Biochemist: How does a small helical protein grip a surface where proline, leucine and aromatic side chains lie beside glutamates? It has to cover the greasy parts without leaving polar groups stranded. The target is a hydrogenase maturation protease from a Chloroflexota bacterium.

Target sequence: MDSARERQEVHSEARALIIGYGNISRRDDSVAMHIIRRLRDRLGMPEWQGESEPNETDENPATIFLHQLAPELAEGIAHYDLVVFVDAHVEGVGWEPVHRQEITPAYRANMVTHHLKPDSVLAFCRSLYGRCPKGYIVSVLGHDFDFGEELSPATSALADEAVEGLVDLLRTEGIGANG

Starting 68-residue minibinder: SAEAQAQLYRDYFRLYAGHARLTPAQTQEVIDLFEKYKDKIPIRDAANIALRRLKEIAARNREARARQ

Predicted structure:
Amino acid sequence: MDSARERQEVHSEARALIIGYGNISRRDDSVAMHIIRRLRDRLGMPEWQGESEPNETDENPATIFLHQLAPELAEGIAHYDLVVFVDAHVEGVGWEPVHRQEITPAYRANMVTHHLKPDSVLAFCRSLYGRCPKGYIVSVLGHDFDFGEELSPATSALADEAVEGLVDLLRTEGIGANG
Amino acid sequence: SAEAQAQLYRDYFRLYAGHARLTPAQTQEVIDLFEKYKDKIPIRDAANIALRRLKEIAARNREARARQ
């Protein structure tokens, strides 16, 4: 008798994927990379190289960084319970400097966009696989988008705030180690 | 609706094909495969057939580029 299904039940705990995206050569547009590194440090996780695919099966949350969202991601998120999209925003969008929003699958017909949005990724996932994870966006106001890798001081401070918000969100959603 | 769902799949294939650098002809092959089956079998199954073909084409294109 094969007990493979019993070994599969080790994955019954809620699983999260943190997806940061942005341009690492454009200062504050890379804030998601910094947020994830700081989040991982805050959670005691191993050093991270900004990989675009999950490193290990045991990390929870798993973390990846992408230059931009890609349609393959719809498949990559299908087995998670929670996905958090992390990026930067600009002045004028009407959001607070640290913005958190639960999102649901949403797709507009005849879309001819070169810009894949988080809610569209969830919609593709649900359509292809009959389910999708619970989703959030966390966005931080960028102040300097010139060439460079370092965050402006203002955006760095917002990144620290976002990290604490992510810790709280993960706790609320039941993500993490025992207790 | 069924029509909205079919359009969602077509848009997904065009986005994926663009990202995976399929040519227009290769992209149309994937779309045509989806259209061939979408009214003959469950639409999600038709979509997955087309997606599998798309991934095969993308892999071949990556190998061809790597040999240059």

Structural biologist: The binder lays its first and third helices against the target's Pro71 to Glu75 and Phe124 to Leu128, and against loop residues such as Tyr107. Every structure and outcome here is computed, and none is measured.

Biochemist: We mutate the binder, comparing each candidate with the template, the best design so far. Tyr12, in helix 1, packs against the target's Pro71, Phe124 and Leu128 and hydrogen-bonds to the Pro71 backbone. What does Y12M do to binding?

Structural biologist: It reduces predicted binding, and the candidate has no reliable pose. Methionine is hydrophobic but lacks the ring and hydroxyl that probably anchor this position.

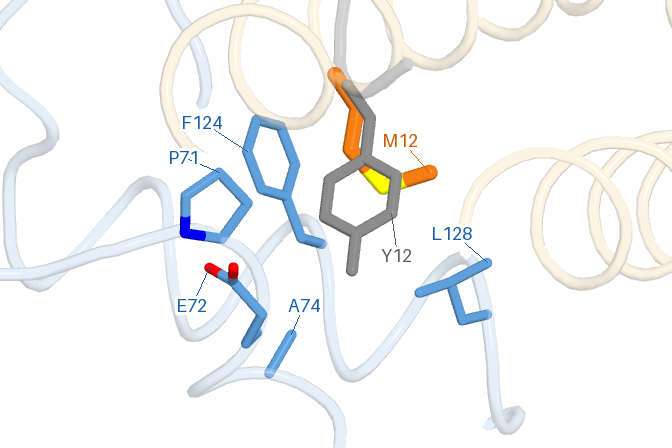
Y12M near the target's Pro71, Phe124 and Leu128, with the old side chain gray, the new one orange and target residues blue. These views use one predicted model apiece and draw its polar contacts as dashes; the description keeps to bonds found in a majority of the models.

Biochemist: Asn48, in helix 3, only grazes the target's Leu128. Does N48H retain less affinity than the template?

Structural biologist: No, it is predicted to hold far more, and becomes the template. His48 hydrogen-bonds to the Leu128 backbone and packs against Leu128 and Tyr129, while the binder's Tyr16 gains a hydrogen bond to the target's Glu75. The imidazole seems to supply both a well-placed donor and a flat packing face.

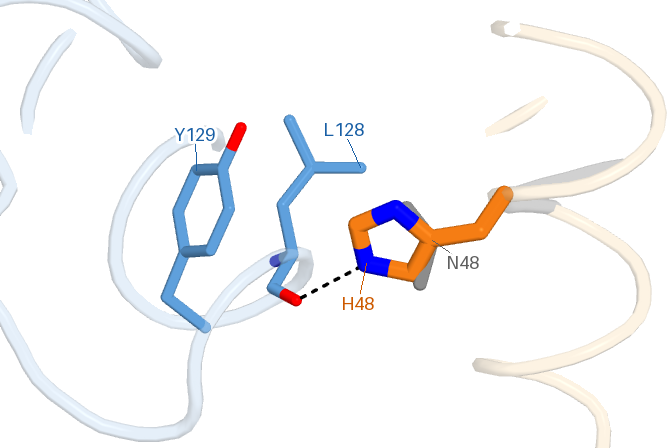
N48H beside the target's Leu128 and Tyr129.

Biochemist: Gln7, in helix 1, just brushes the target's Ala109. True or false: Q7N outperforms the template.

Structural biologist: False, it is predicted to underperform. Asn7 brushes the target's Tyr107 instead, and the binder's Gln5 loses its hydrogen bond to Ser127. Asparagine's poorer fit to a helix may contribute.

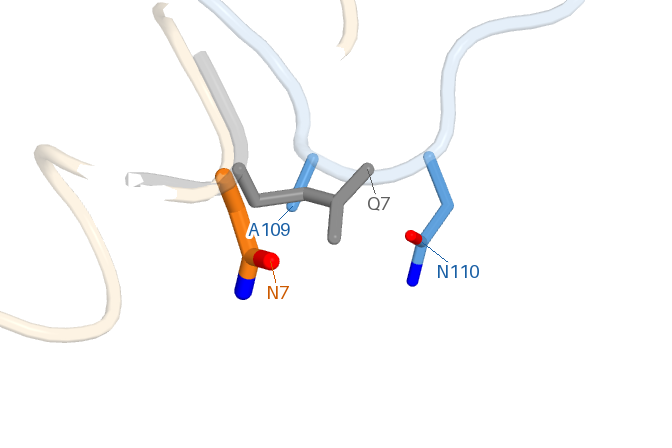
Q7N near the target's Ala109 and Asn110.

Biochemist: Asp11, in helix 1, hydrogen-bonds to the target's Tyr107 and packs against it. Is D11Y likely to strengthen binding?

Structural biologist: No, it is predicted to weaken it greatly, and no convincing pose emerges. A small carboxylate is a good partner for a tyrosine hydroxyl, and a bulky ring probably cannot stand in for it.

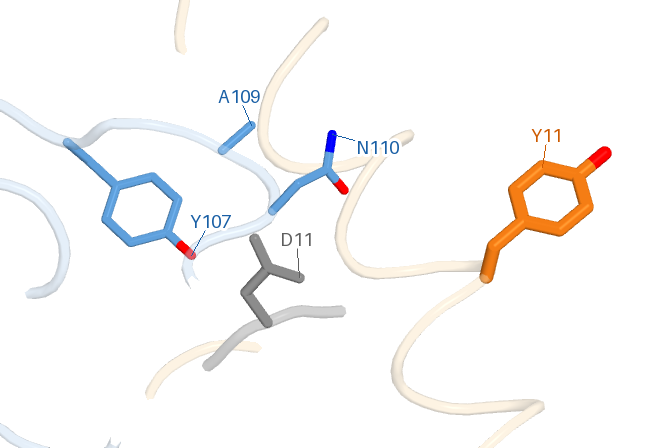
D11Y laid onto the template's pose, with the target's Tyr107, Ala109 and Asn110.

Biochemist: Lys55, in helix 3, forms a salt bridge with the target's Glu75. What would you expect from K55F?

Structural biologist: Probably weaker binding. Phe55 finds no lasting contact, the binder's Tyr16 loses its bond to Glu75, and His48 stops packing on Leu128. A neutral ring has little to offer a carboxylate.

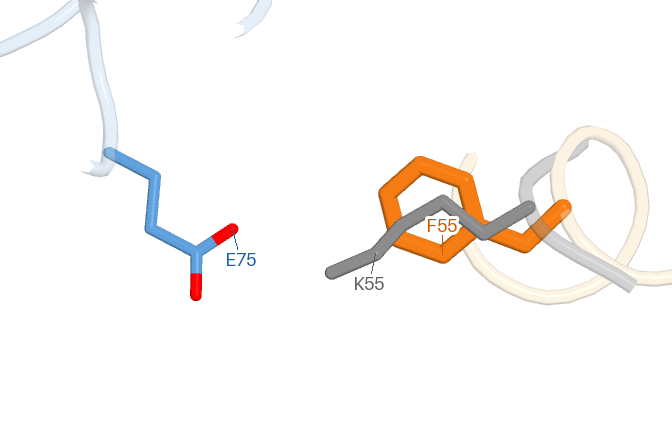
K55F with the target's Glu75.

Biochemist: Arg60, further along helix 3, has no persistent contact with the target. What is the consequence of R60E?

Structural biologist: Predicted binding is enhanced, so this is the new template. Glu60 also stays clear of the target, and the bond from the binder's Gln5 to Ser127 drops out. The contacts do not explain the gain.

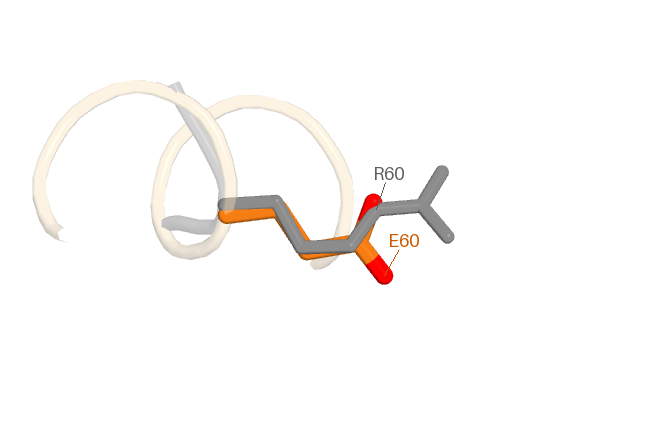
R60E, with no target residue close enough to draw.

Biochemist: Tyr16, in helix 1, rests on the target's Pro71 and Glu72 and hydrogen-bonds to Glu75. Does Y16P retain less affinity?

Structural biologist: Yes, far less by prediction, with no dependable pose. Proline lacks the backbone NH that a helix needs, so it likely distorts the helix carrying much of the interface.

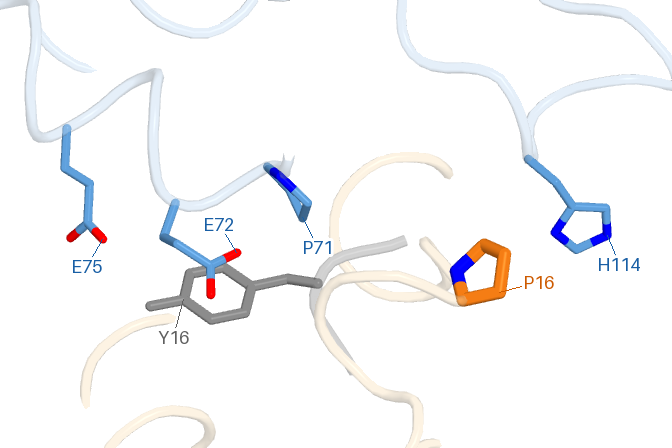
Y16P laid onto the template's pose, with the target's Pro71, Glu72 and Glu75.

Biochemist: His48 bonds to the target's Leu128 backbone and lies against Leu128 and Tyr129. True or false: H48D beats the template.

Structural biologist: False, it is predicted to fall far short, and its placement is uncertain. Aspartate, like the original asparagine, has no ring for packing. It also presumably puts a charge against a nonpolar patch, with no donor for a backbone carbonyl.

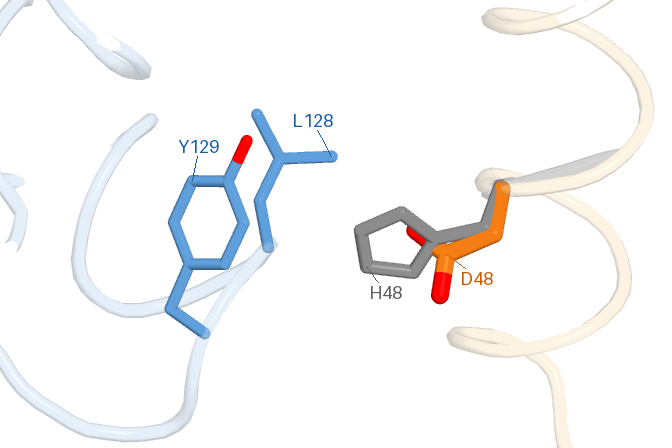
H48D laid onto the template's pose, with the target's Leu128 and Tyr129.

Biochemist: His19, in helix 1, packs against the target's Ala70, Pro71 and Glu72 and hydrogen-bonds to Glu72. Is H19R likely to help?

Structural biologist: No, it is probably neutral, so the template stays. Arg19 still covers Ala70 and Pro71 and forms a salt bridge with Glu72, but the binder's Tyr16 loses its bond to Glu75. The changes may offset each other, or an exposed salt bridge may simply add little.

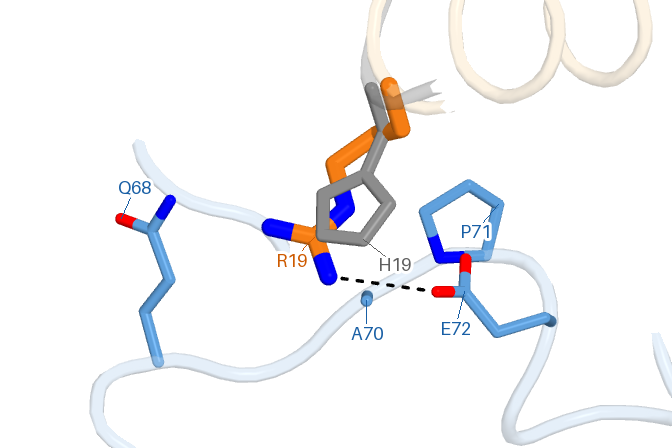
H19R beside the target's Ala70, Pro71 and Glu72.

Biochemist: Leu15, in helix 1, sits against the target's Pro71 and Phe124. What should L15I do, if anything?

Structural biologist: Probably nothing to binding strength, and we keep leucine. Ile15 retains those contacts and also reaches Leu116. The patch appears to accept either branching pattern.

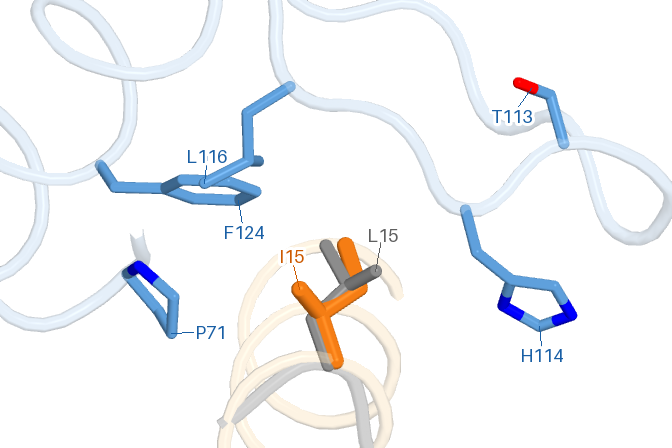
L15I among the target's Pro71, Leu116 and Phe124.

Biochemist: Back to His19, lying over the target's Ala70 to Glu72 and bonded to Glu72. How would you summarise H19Y?

Structural biologist: Predicted binding is essentially unaltered, and histidine stays. Tyr19 reproduces both the packing and the hydrogen bond. Histidine, arginine and tyrosine all combine a packing surface with a donor, which may be what matters here.

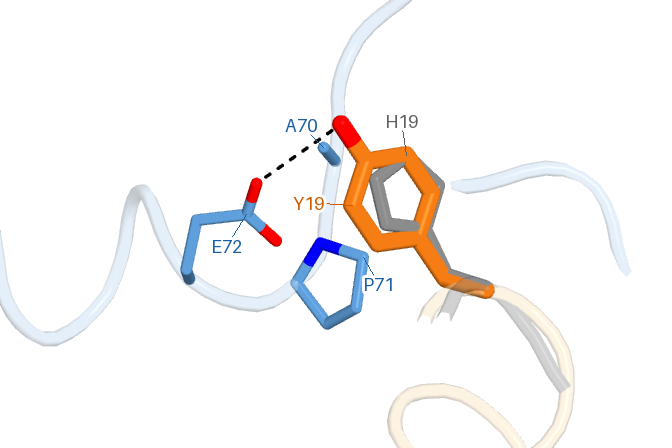
H19Y beside the target's Ala70, Pro71 and Glu72.

Biochemist: Lys36, in helix 2, makes no regular contact with the target. Does K36E retain less affinity?

Structural biologist: No, it is predicted to hold more, and it becomes the template. Glu36 is also off the interface, so contacts give no explanation. As with R60E, a positive charge turns negative, which might affect the binder's own fold or its long-range electrostatics.

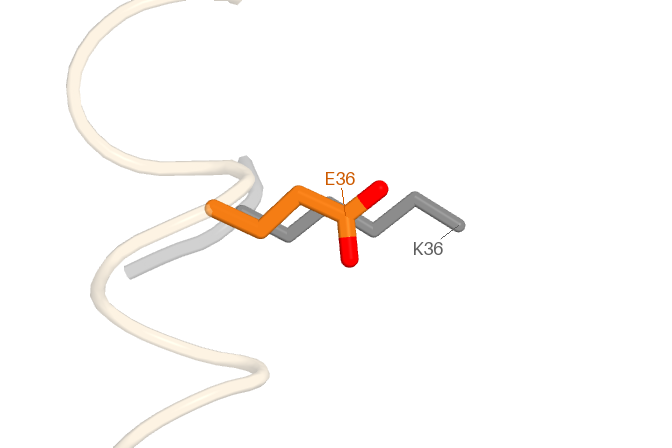
K36E, with no target residue close enough to draw.

Biochemist: Lys55 still pairs with the target's Glu75. True or false: K55S outperforms the template.

Structural biologist: False, it is predicted to do worse. Ser55 makes no sustained contact. A small polar residue and a large aromatic one both lose ground, which points to the missing salt bridge.

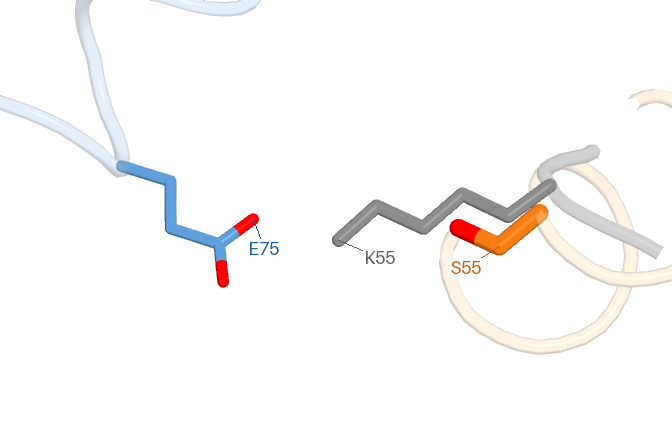
K55S with the target's Glu75.

Biochemist: In this template Leu15 touches the target's Pro71 and Leu116. Is L15I likely to strengthen binding now?

Structural biologist: No, it is again predicted to be neutral and is not kept. Ile15 adds Phe124 to those neighbours, but a longer list of contacts need not mean a better fit.

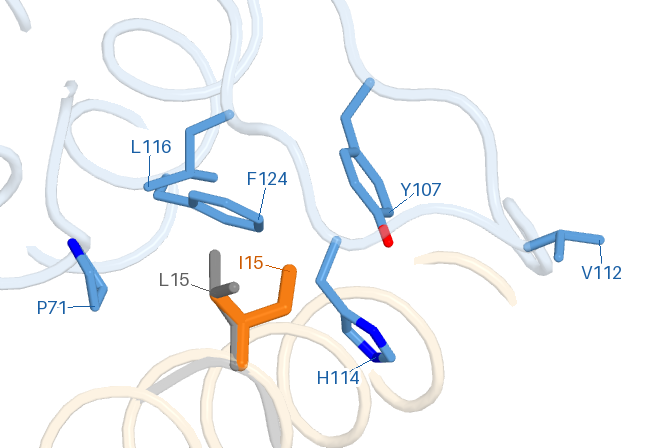
L15I among the target's Pro71, Tyr107, Leu116 and Phe124.

Biochemist: Asp11 keeps its hydrogen bond and packing with the target's Tyr107. What do you expect from D11W?

Structural biologist: Much weaker predicted binding. The binder shifts on the target, Trp11 finds no stable partner, and the binder's Tyr12 loses its packing on Ala74. The indole is probably too bulky for this spot, besides giving up the carboxylate.

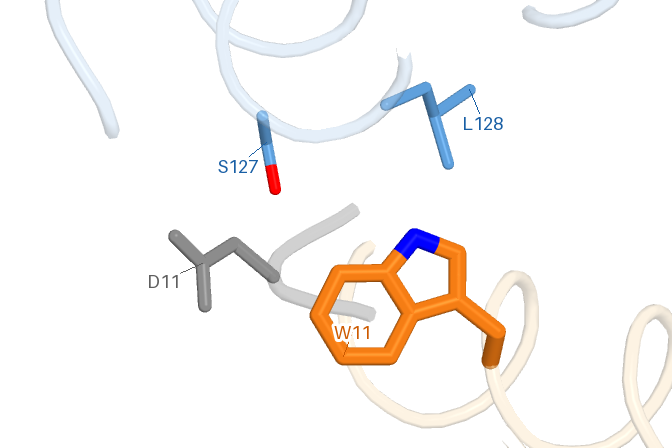
D11W with the old binder laid onto the new pose, showing the target's Ser127 and Leu128.

Biochemist: Tyr16 now packs on the target's Pro71 and Glu72 without bonding to Glu75. What is the consequence of Y16L?

Structural biologist: Predicted binding is about the same, so tyrosine stays. Leu16 covers the same residues, and the binder's His19 gains packing on Glu72. Set beside proline, this suggests the position needs a helix-compatible packing residue, with the hydroxyl dispensable.

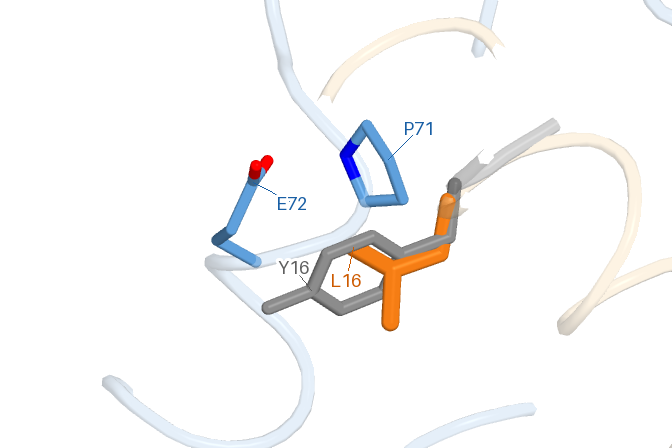
Y16L beside the target's Pro71 and Glu72.

Biochemist: Take Asp11 again, bonded to and resting on the target's Tyr107. With Glu36 and Glu60 present, does D11Y retain less affinity than the template?

Structural biologist: Yes, it is predicted to retain less, though the drop is milder than before. Tyr11 packs against the target's Tyr107, Met111 and Phe124, but the hydrogen bond is gone and the binder's Tyr12 loses contact with Ala74. The ring can be accommodated, yet its packing apparently does not repay those losses.

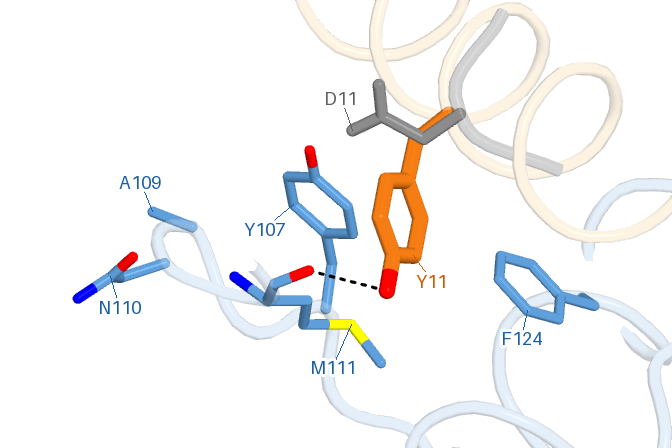
D11Y among the target's Tyr107, Met111 and Phe124.

Biochemist: Which design comes out best?

Structural biologist: The one carrying N48H, R60E and K36E. It is predicted to bind far better than the start, with a confidently modelled interface.

Final sequence: SAEAQAQLYRDYFRLYAGHARLTPAQTQEVIDLFEEYKDKIPIRDAAHIALRRLKEIAAENREARARQ

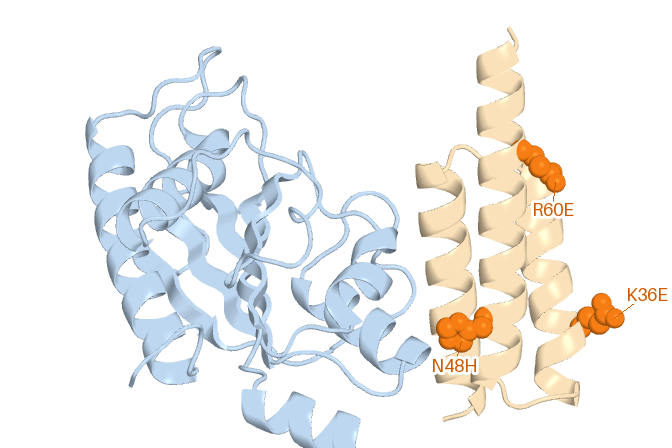
The final complex, with the target pale blue, the binder pale orange and side chains that differ from the start as orange spheres.

Biochemist: So what does this target want from a binder?

Structural biologist: The predictions favor an intact first helix, with tyrosine at 12 over the target's Pro71, Phe124 and Leu128, and aspartate at 11 for its Tyr107. On helix 3 they favor histidine at 48 against the target's Leu128 and Tyr129, and lysine at 55 for its Glu75. The binder's Gln5, Leu8, Tyr9 and Arg44 also make contacts around the target's Ser127, though no candidate tests them.

There is latitude at binder position 15 for leucine or isoleucine, at 16 for tyrosine or leucine, and at 19 for histidine, arginine or tyrosine. Glutamates at 36 and 60 are favored for reasons the interface does not reveal. The predictions argue against asparagine at 7, large aromatics at 11, methionine at 12, proline at 16, aspartate at 48, and giving up the positive charge at 55.